# Side-chain swaps in a minibinder against an ArsR/SmtB family metalloregulator

The target was a metalloregulator ArsR/SmtB family transcription factor from the Rhizobium/Agrobacterium group.

Target sequence: MPDLFSLKARLLSNLSNEVRLRLLYMILDKEVSVGDIAQCLGIRQSALSQHLARLRGDRLVSTRKVAQTVYYRCDNLGVRRLLETVGEIYETRAAAEAA

Starting binder: PSEKEKKFIAMAFWQKFIAENFDEDEDEEEDDDELIERAFRKYGKFLKKNYGLSDKEIRKYFKEGMENGAQYAPEIDEYYDDIVEAYKAQ

Predicted structure:
């Protein structure tokens, strides 16, 4: 059985890459097509495909196909909570610096 | 397995390889052909033995997974848990 620290480390490792971090914020609790993700991130679709393959393999994202378009969504509660916490850290920092 | 099944099984193994081996900090240092060959070295024998794919089919479908895997995710996902368990059981 996987050790809990190994699972925690793997989750954080998925979040430690700037491309994947931007990707996960973009699709958190909403669906975005593969093409739109690539365009917004400014990367080639093949490069996006490798990042998405990692996230799918670790079951952090889900997909839905509508006609010929595949949409990605992150509805993982742990990822949502982590991203919200990270966001709050930088919001608190920005507010403190403005004051 | 049908040609469609071979395609998505191989693409599922490509997804498994990337999830386990893709180093995003070095993603610009290895060309696509070298990455495909690494995946082939790891899974090629298993795919030939257990699913009847040829060397040419495996490389073709790994390349398809690399280029288009994101668009085939629902189809790949139908096989993913099964191939993970099959590989683990060997």
């Amino acid at each position: 059985m996987p050790d809990l620290f190994s699972l925690k480390a793997r989750l954080l490792s998925n979040l430690s890459n700037e491309v994947r971090l931007r990707l996960l914020y973009m699709i958190l609790d909403k669906e975005v097509s593969v093409g739109d993700i690539a365009q917004c991130l400014g990367i080639r679709q093949s490069a996006l495909s490798q990042h998405l393959a990692r996230l799918r393999g670790d079951r952090l994202v889900s997909t839905r196909k509508v006609a010929q378009t595949v949409y990605y969504r992150c509805d993982n509660l742990g990822v949502r909570r982590l991203l919200e916490t990270v966001g709050e850290i930088y919001e608190t920092r920005a507010a403190a610096e403005a004051a | 397995p049908s040609e469609k099944e071979k395609k998505f099984i191989a693409m599922a193994f490509w997804q498994k390889f990337i999830a386990e081996n893709f180093d995003e900090d070095e993603d610009e240092e290895e060309d696509d052909d070298e990455l495909i060959e690494r995946a082939f070295r790891k899974y090629g024998k298993f795919l030939k033995k257990n699913y009847g794919l040829s060397d040419k089919e495996i490389r073709k479908y790994f390349k398809e997974g690399m280029e288009n895997g994101a668009q085939y995710a629902p189809e790949i996902d139908e096989y993913y848990d099964d191939i993970v368990e099959a590989y683990k059981a060997q």

All structures and outcomes here were computed, so treat them as plausible predictions rather than measurements.

## 1. I18→F and A19→G

Swapping binder residues I18→F and A19→G in helix 1 left the ranking about level, so the starting design remained the parent, the best design so far. I18 had rested against target Q50 and A53, whereas the bulkier phenylalanine kept only Q50. Glycine preserved the hydrogen bond to target R10, which needed only the backbone.

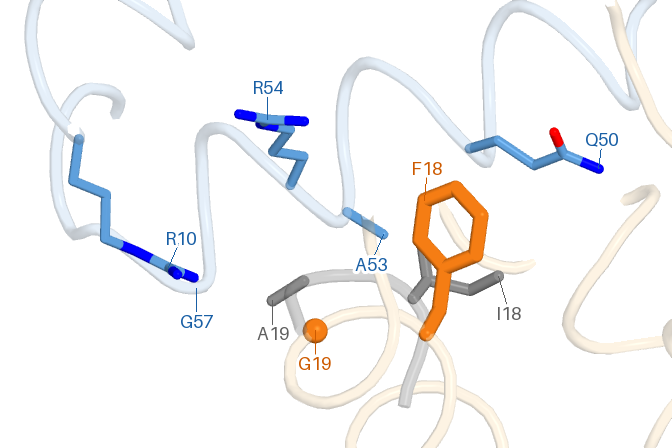
I18→F and A19→G, with old side chains in gray, new ones in orange, and target residues including R10, Q50 and A53 in blue. Only one of the repeated predictions is pictured each time, with dashes for its possible hydrogen bonds; the text follows the consensus of the predictions, so the two can differ.

## 2. Q15→M and L53→F

Q15→M with L53→F was predicted to stabilize the complex, and this candidate became the parent. In helix 1, methionine gave up glutamine's hydrogen bond to target R56 but still lay against that residue and also reached target A53. A flexible nonpolar chain may suit alanine's methyl group and arginine's hydrocarbon stem. Binder loop position 53 had no lasting target contact either way, although it may have contributed.

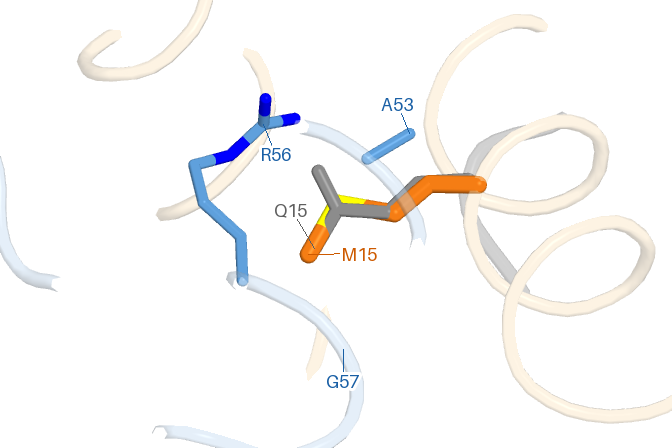
Q15→M beside target A53, R56 and G57.

## 3. P74→K and Y80→L

The helix 3 swaps P74→K and Y80→L ranked far worse than the parent and were dropped. Proline had nestled against target K65 and V70, while lysine met target T63 instead, perhaps repelled by K65's like charge. Leucine lost tyrosine's contact with target G57, where the absence of a side chain may leave room for a broad ring.

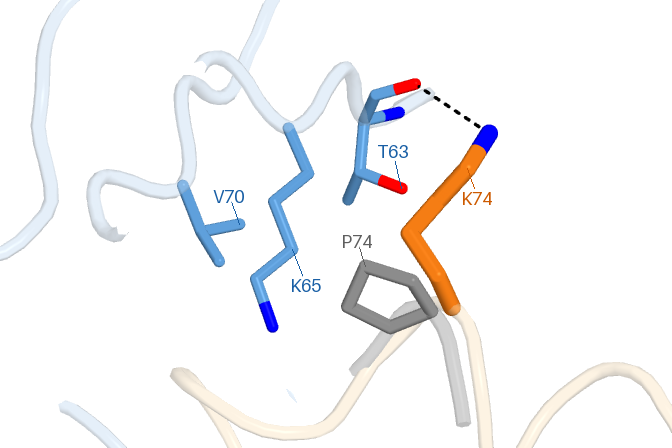
P74→K near target T63, K65 and V70.

## 4. Q71→N and I83→V

With Q71→N and I83→V in helix 3, the candidate ranked higher and took over as parent. The shorter asparagine lost glutamine's hydrogen bond to target Q45 and only skimmed the surface, while binder position 83 remained without steady contact. Elsewhere, binder A73 gained contact with target T63, and binder M15 lost target A53. These changes did not clearly explain the gain.

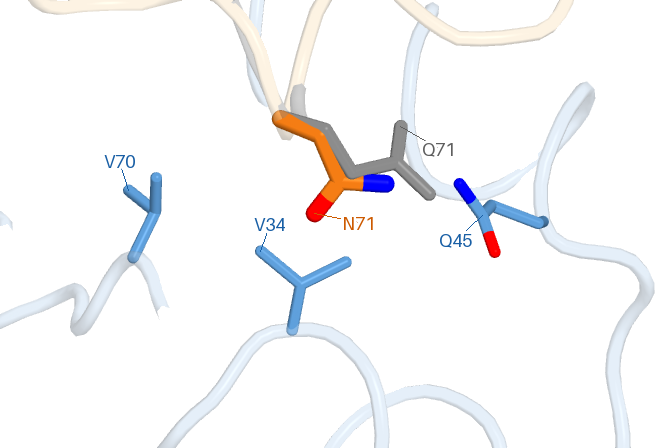
Q71→N with target V34, Q45 and V70.

## 5. A19→E and Y80→M

A19→E and Y80→M were predicted to diminish binding sharply, so neither was kept. Glutamate touched target G57 but lost alanine's backbone hydrogen bond to target R10, and neighboring binder I18 came away from target A53 and R54. Methionine failed to maintain tyrosine's contact with G57. The larger residue at 19 may have shifted helix 1, but either swap could have been costly.

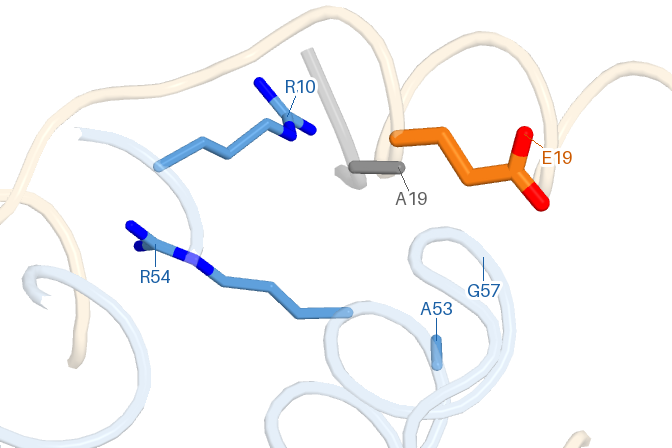
A19→E among target R10, A53, R54 and G57.

## 6. A70→G and P74→A

Combining A70→G and P74→A in helix 3 gave a candidate that ranked far lower and was discarded. A70 had sat against target V34, S49 and Y72, with backbone hydrogen bonds to S49 and Y72, and P74 had met target K65 and V70. The new binder could not be placed reliably, so its contacts were unknown. Lost nonpolar surface and glycine's tendency to loosen helices were plausible causes.

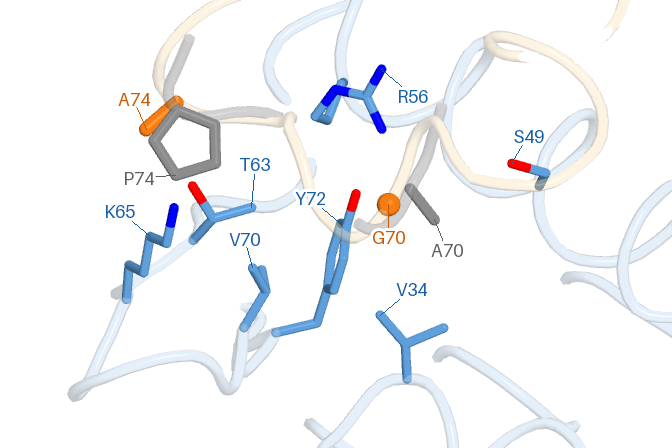
A70→G and P74→A with target V34, S49, K65, V70 and Y72.

## 7. M15→I and F22→Q

M15→I plus F22→Q was predicted to destabilize the complex greatly, and the parent stayed. Isoleucine touched target A53 in place of R56, possibly because its branched chain lacked methionine's reach. In the binder loop, F22 had leaned on target S13, whereas the polar glutamine merely brushed target R10 and R54.

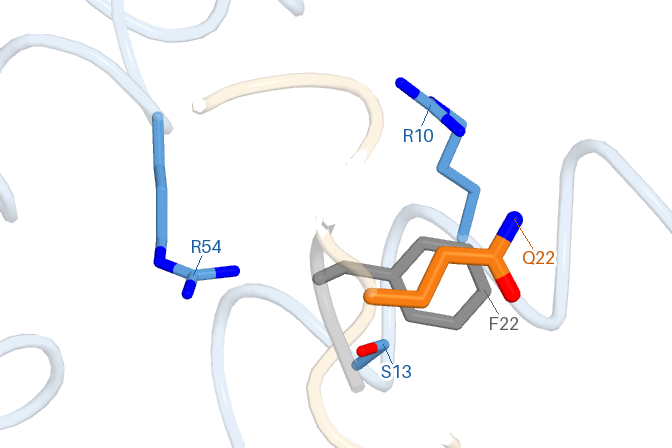
F22→Q near target R10, S13 and R54.

## 8. A70→T and D77→F

The candidate carrying A70→T and D77→F ranked much worse and was set aside. Threonine retained target V34 and S49 and reached L52, but lost Y72 and alanine's backbone hydrogen bonds, suggesting that a branched residue fitted poorly. Farther along helix 3, phenylalanine lay against target R56 and R59, but the neutral ring could not preserve aspartate's salt bridge to R56.

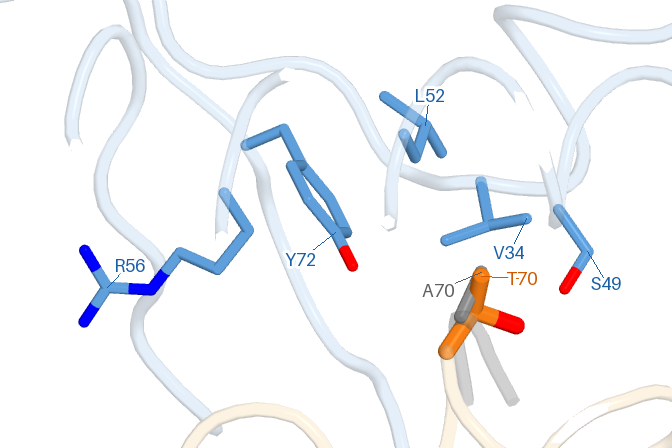
A70→T among target V34, S49, L52 and Y72.

## 9. I18→M and N71→D

I18→M and N71→D ranked lower and were not carried forward. Methionine kept isoleucine's contacts with target Q50, A53 and R54 and added a backbone hydrogen bond to R54. Aspartate, like asparagine, only grazed the target. With further contacts gained elsewhere, the interface offered no clear reason for the decline.

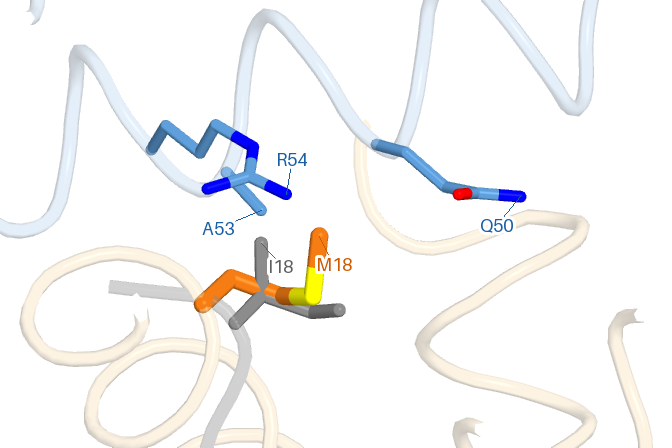
I18→M beside target Q50, A53 and R54.

## 10. M66→Q and A70→W

Together, M66→Q and A70→W in helix 3 were predicted to diminish binding, leaving the parent in place. Glutamine turned methionine's faint contacts into packing against target S46 and a backbone hydrogen bond to target S49. Tryptophan reached target V34, Q45 and L52 and kept the backbone bond to Y72, but binder positions 69 and 70 both lost their bonds to S49. The large ring may have propped this stretch of helix away.

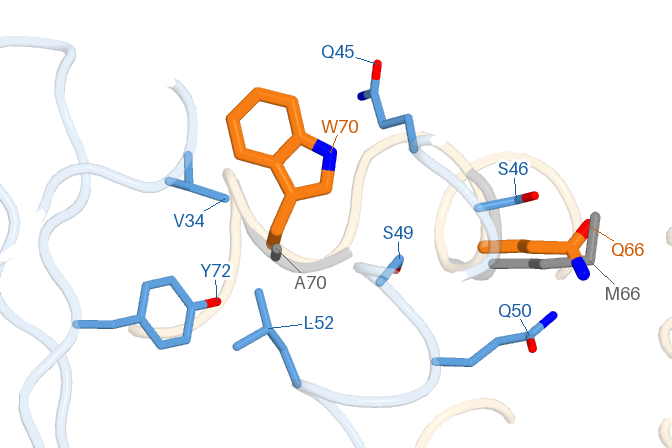
M66→Q and A70→W with target V34, Q45, S46, S49, L52 and Y72.

## 11. G69→A and I76→V

G69→A with I76→V, both in helix 3, ranked far lower and was rejected. Alanine lost glycine's backbone hydrogen bond to target S49, while binder position 76 only brushed target R56 before and after. Even a methyl group at 69 may have obstructed close approach, although the valine's effect was not separated out.

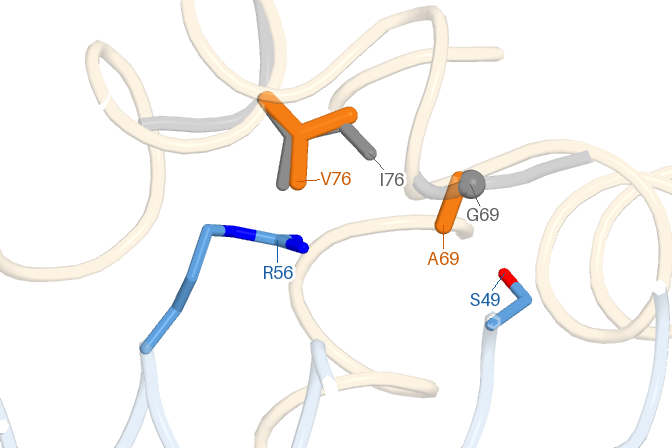
G69→A and I76→V near target S49 and R56.

## 12. A19→E and E75→W

Pairing A19→E with E75→W was predicted to destabilize the complex, so the parent was retained. Glutamate at 19 again traded the backbone bond to target R10 for contact with target G57. In helix 3, tryptophan lay against target K65 and V70 at the expense of the K65 salt bridge. Binder G69 also lost its bond to target S49. The added packing apparently did not repay these polar losses.

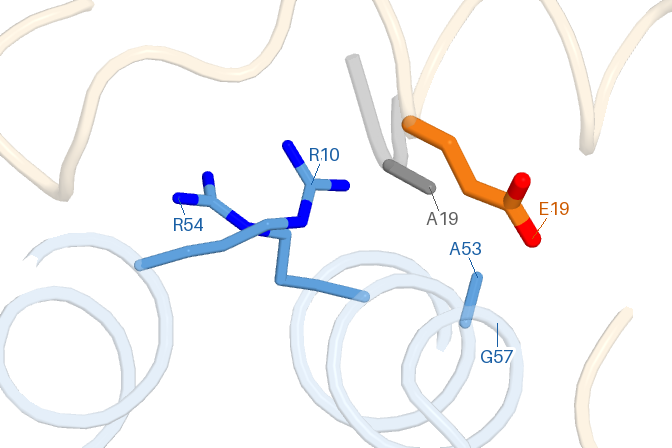
A19→E beside target R10, A53, R54 and G57.

## 13. E75→D and I76→M

E75→D and I76→M ranked worse, and both were dropped. The shorter aspartate still formed a salt bridge with target K65, and methionine remained as marginal to target R56 as isoleucine had been. Binder G69 lost its backbone bond to target S49, which might reflect a small change in how helix 3 sat.

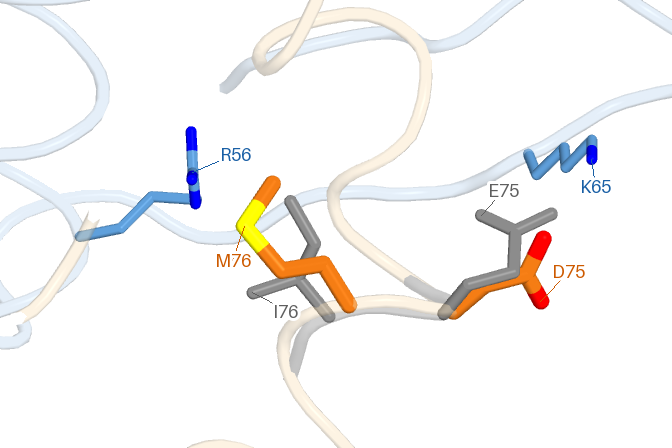
E75→D and I76→M with target R56 and K65.

## 14. I18→W and D25→K

A candidate with I18→W and D25→K was predicted to diminish binding and was not kept. Isoleucine had spanned target Q50, A53 and R54, but tryptophan, like phenylalanine earlier, met only Q50. In the binder loop, lysine lost aspartate's glancing contact with target R54, perhaps through repulsion between positive charges.

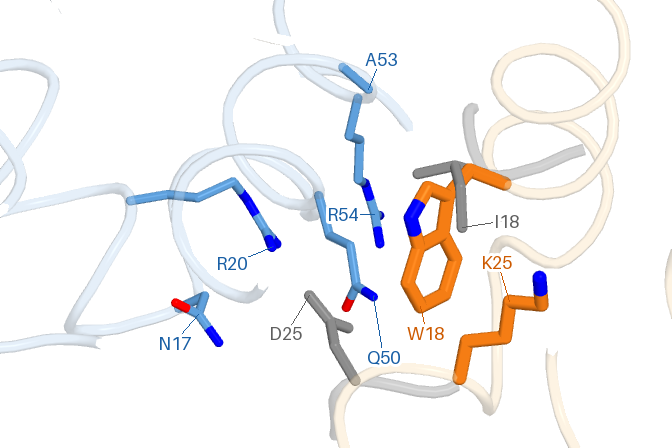
I18→W and D25→K near target R20, Q50, A53 and R54.

## 15. I9→L and M15→Y

The helix 1 swaps I9→L and M15→Y ranked far worse, leaving the parent unchanged. Binder position 9 had no steady target contact in either form. Tyrosine kept methionine's contact with target R56 and added A53, but binder Y80 lost target G57. The new ring may have crowded Y80, or leucine may have disturbed the binder's fold.

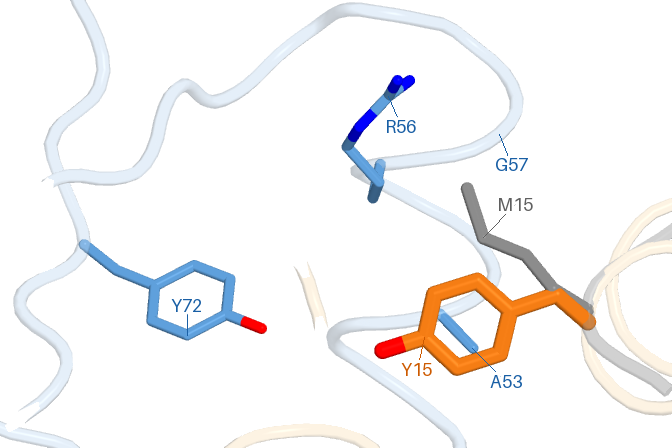
M15→Y among target A53, R56, G57 and Y72.

## 16. N68→Q and E78→K

N68→Q and E78→K in helix 3 were predicted to boost binding, and both were carried forward. Asparagine had grazed target Q45 and S49, glutamine grazed only S49, and binder position 78 engaged the target steadily in neither form. Direct contacts did not explain the gain, though glutamine generally favors helices more than asparagine does.

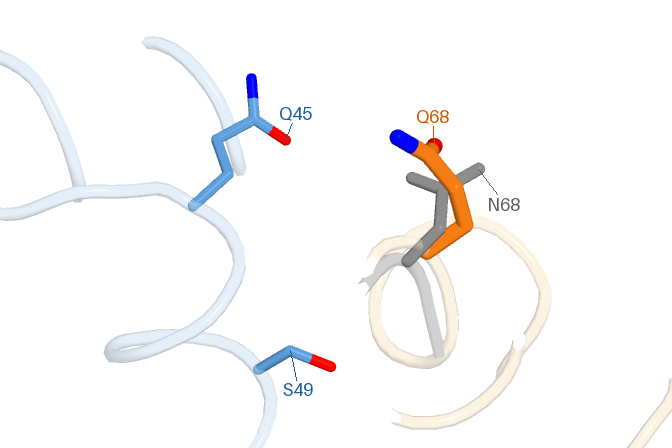
N68→Q beside target Q45 and S49.

## The resulting binder

Candidate 16 was the best overall and ranked far higher than the start, with a confidently predicted interface. It carried Q15→M, L53→F, N68→Q, Q71→N, E78→K and I83→V.

Final binder: PSEKEKKFIAMAFWMKFIAENFDEDEDEEEDDDELIERAFRKYGKFLKKNYGFSDKEIRKYFKEGMEQGANYAPEIDKYYDDVVEAYKAQ

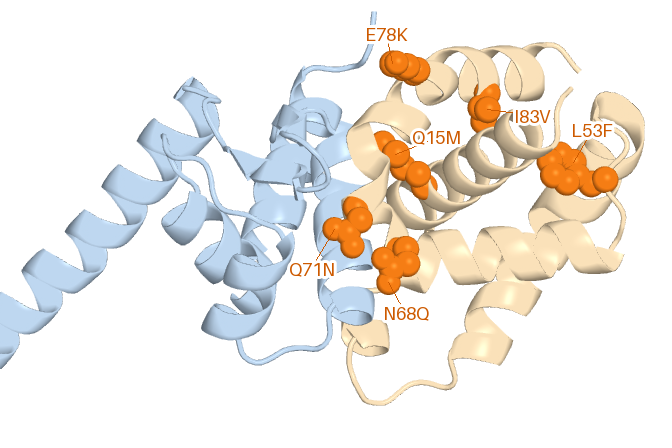
The whole final complex, with the target in pale blue, the binder in pale orange, and side chains that differ from the start as orange spheres.

## What this target wants from a binder

The predictions favored small residues where helix 3 met the target: binder G69 bonded through its backbone to target S49, and binder A70 tucked against target V34, S49 and Y72. They also favored acids facing the target's positive charges, with binder E24, E75, D77 and D81 pairing with target R20, K65, R56 and R59, respectively. E24 and D81 were never varied.

Around these, the favored packing used flexible binder M15 against target R56, aliphatic I18 against target Q50 and A53, compact P74 against target K65 and V70, and aromatic F22 and Y80 against target Q50 and G57, respectively. A small residue at binder position 19 preserved the backbone bond to target R10.

The predictions disfavored candidates that enlarged binder positions 69 or 70, put glycine at 70 or glutamate at 19, exchanged salt bridges for aromatic packing, or displaced Y80. Because swaps came in pairs, these individual preferences remain inferences. Extra contacts alone did not ensure a higher rank, and the predicted gains came from changing position 15 and peripheral residues while leaving the other main contact residues unchanged.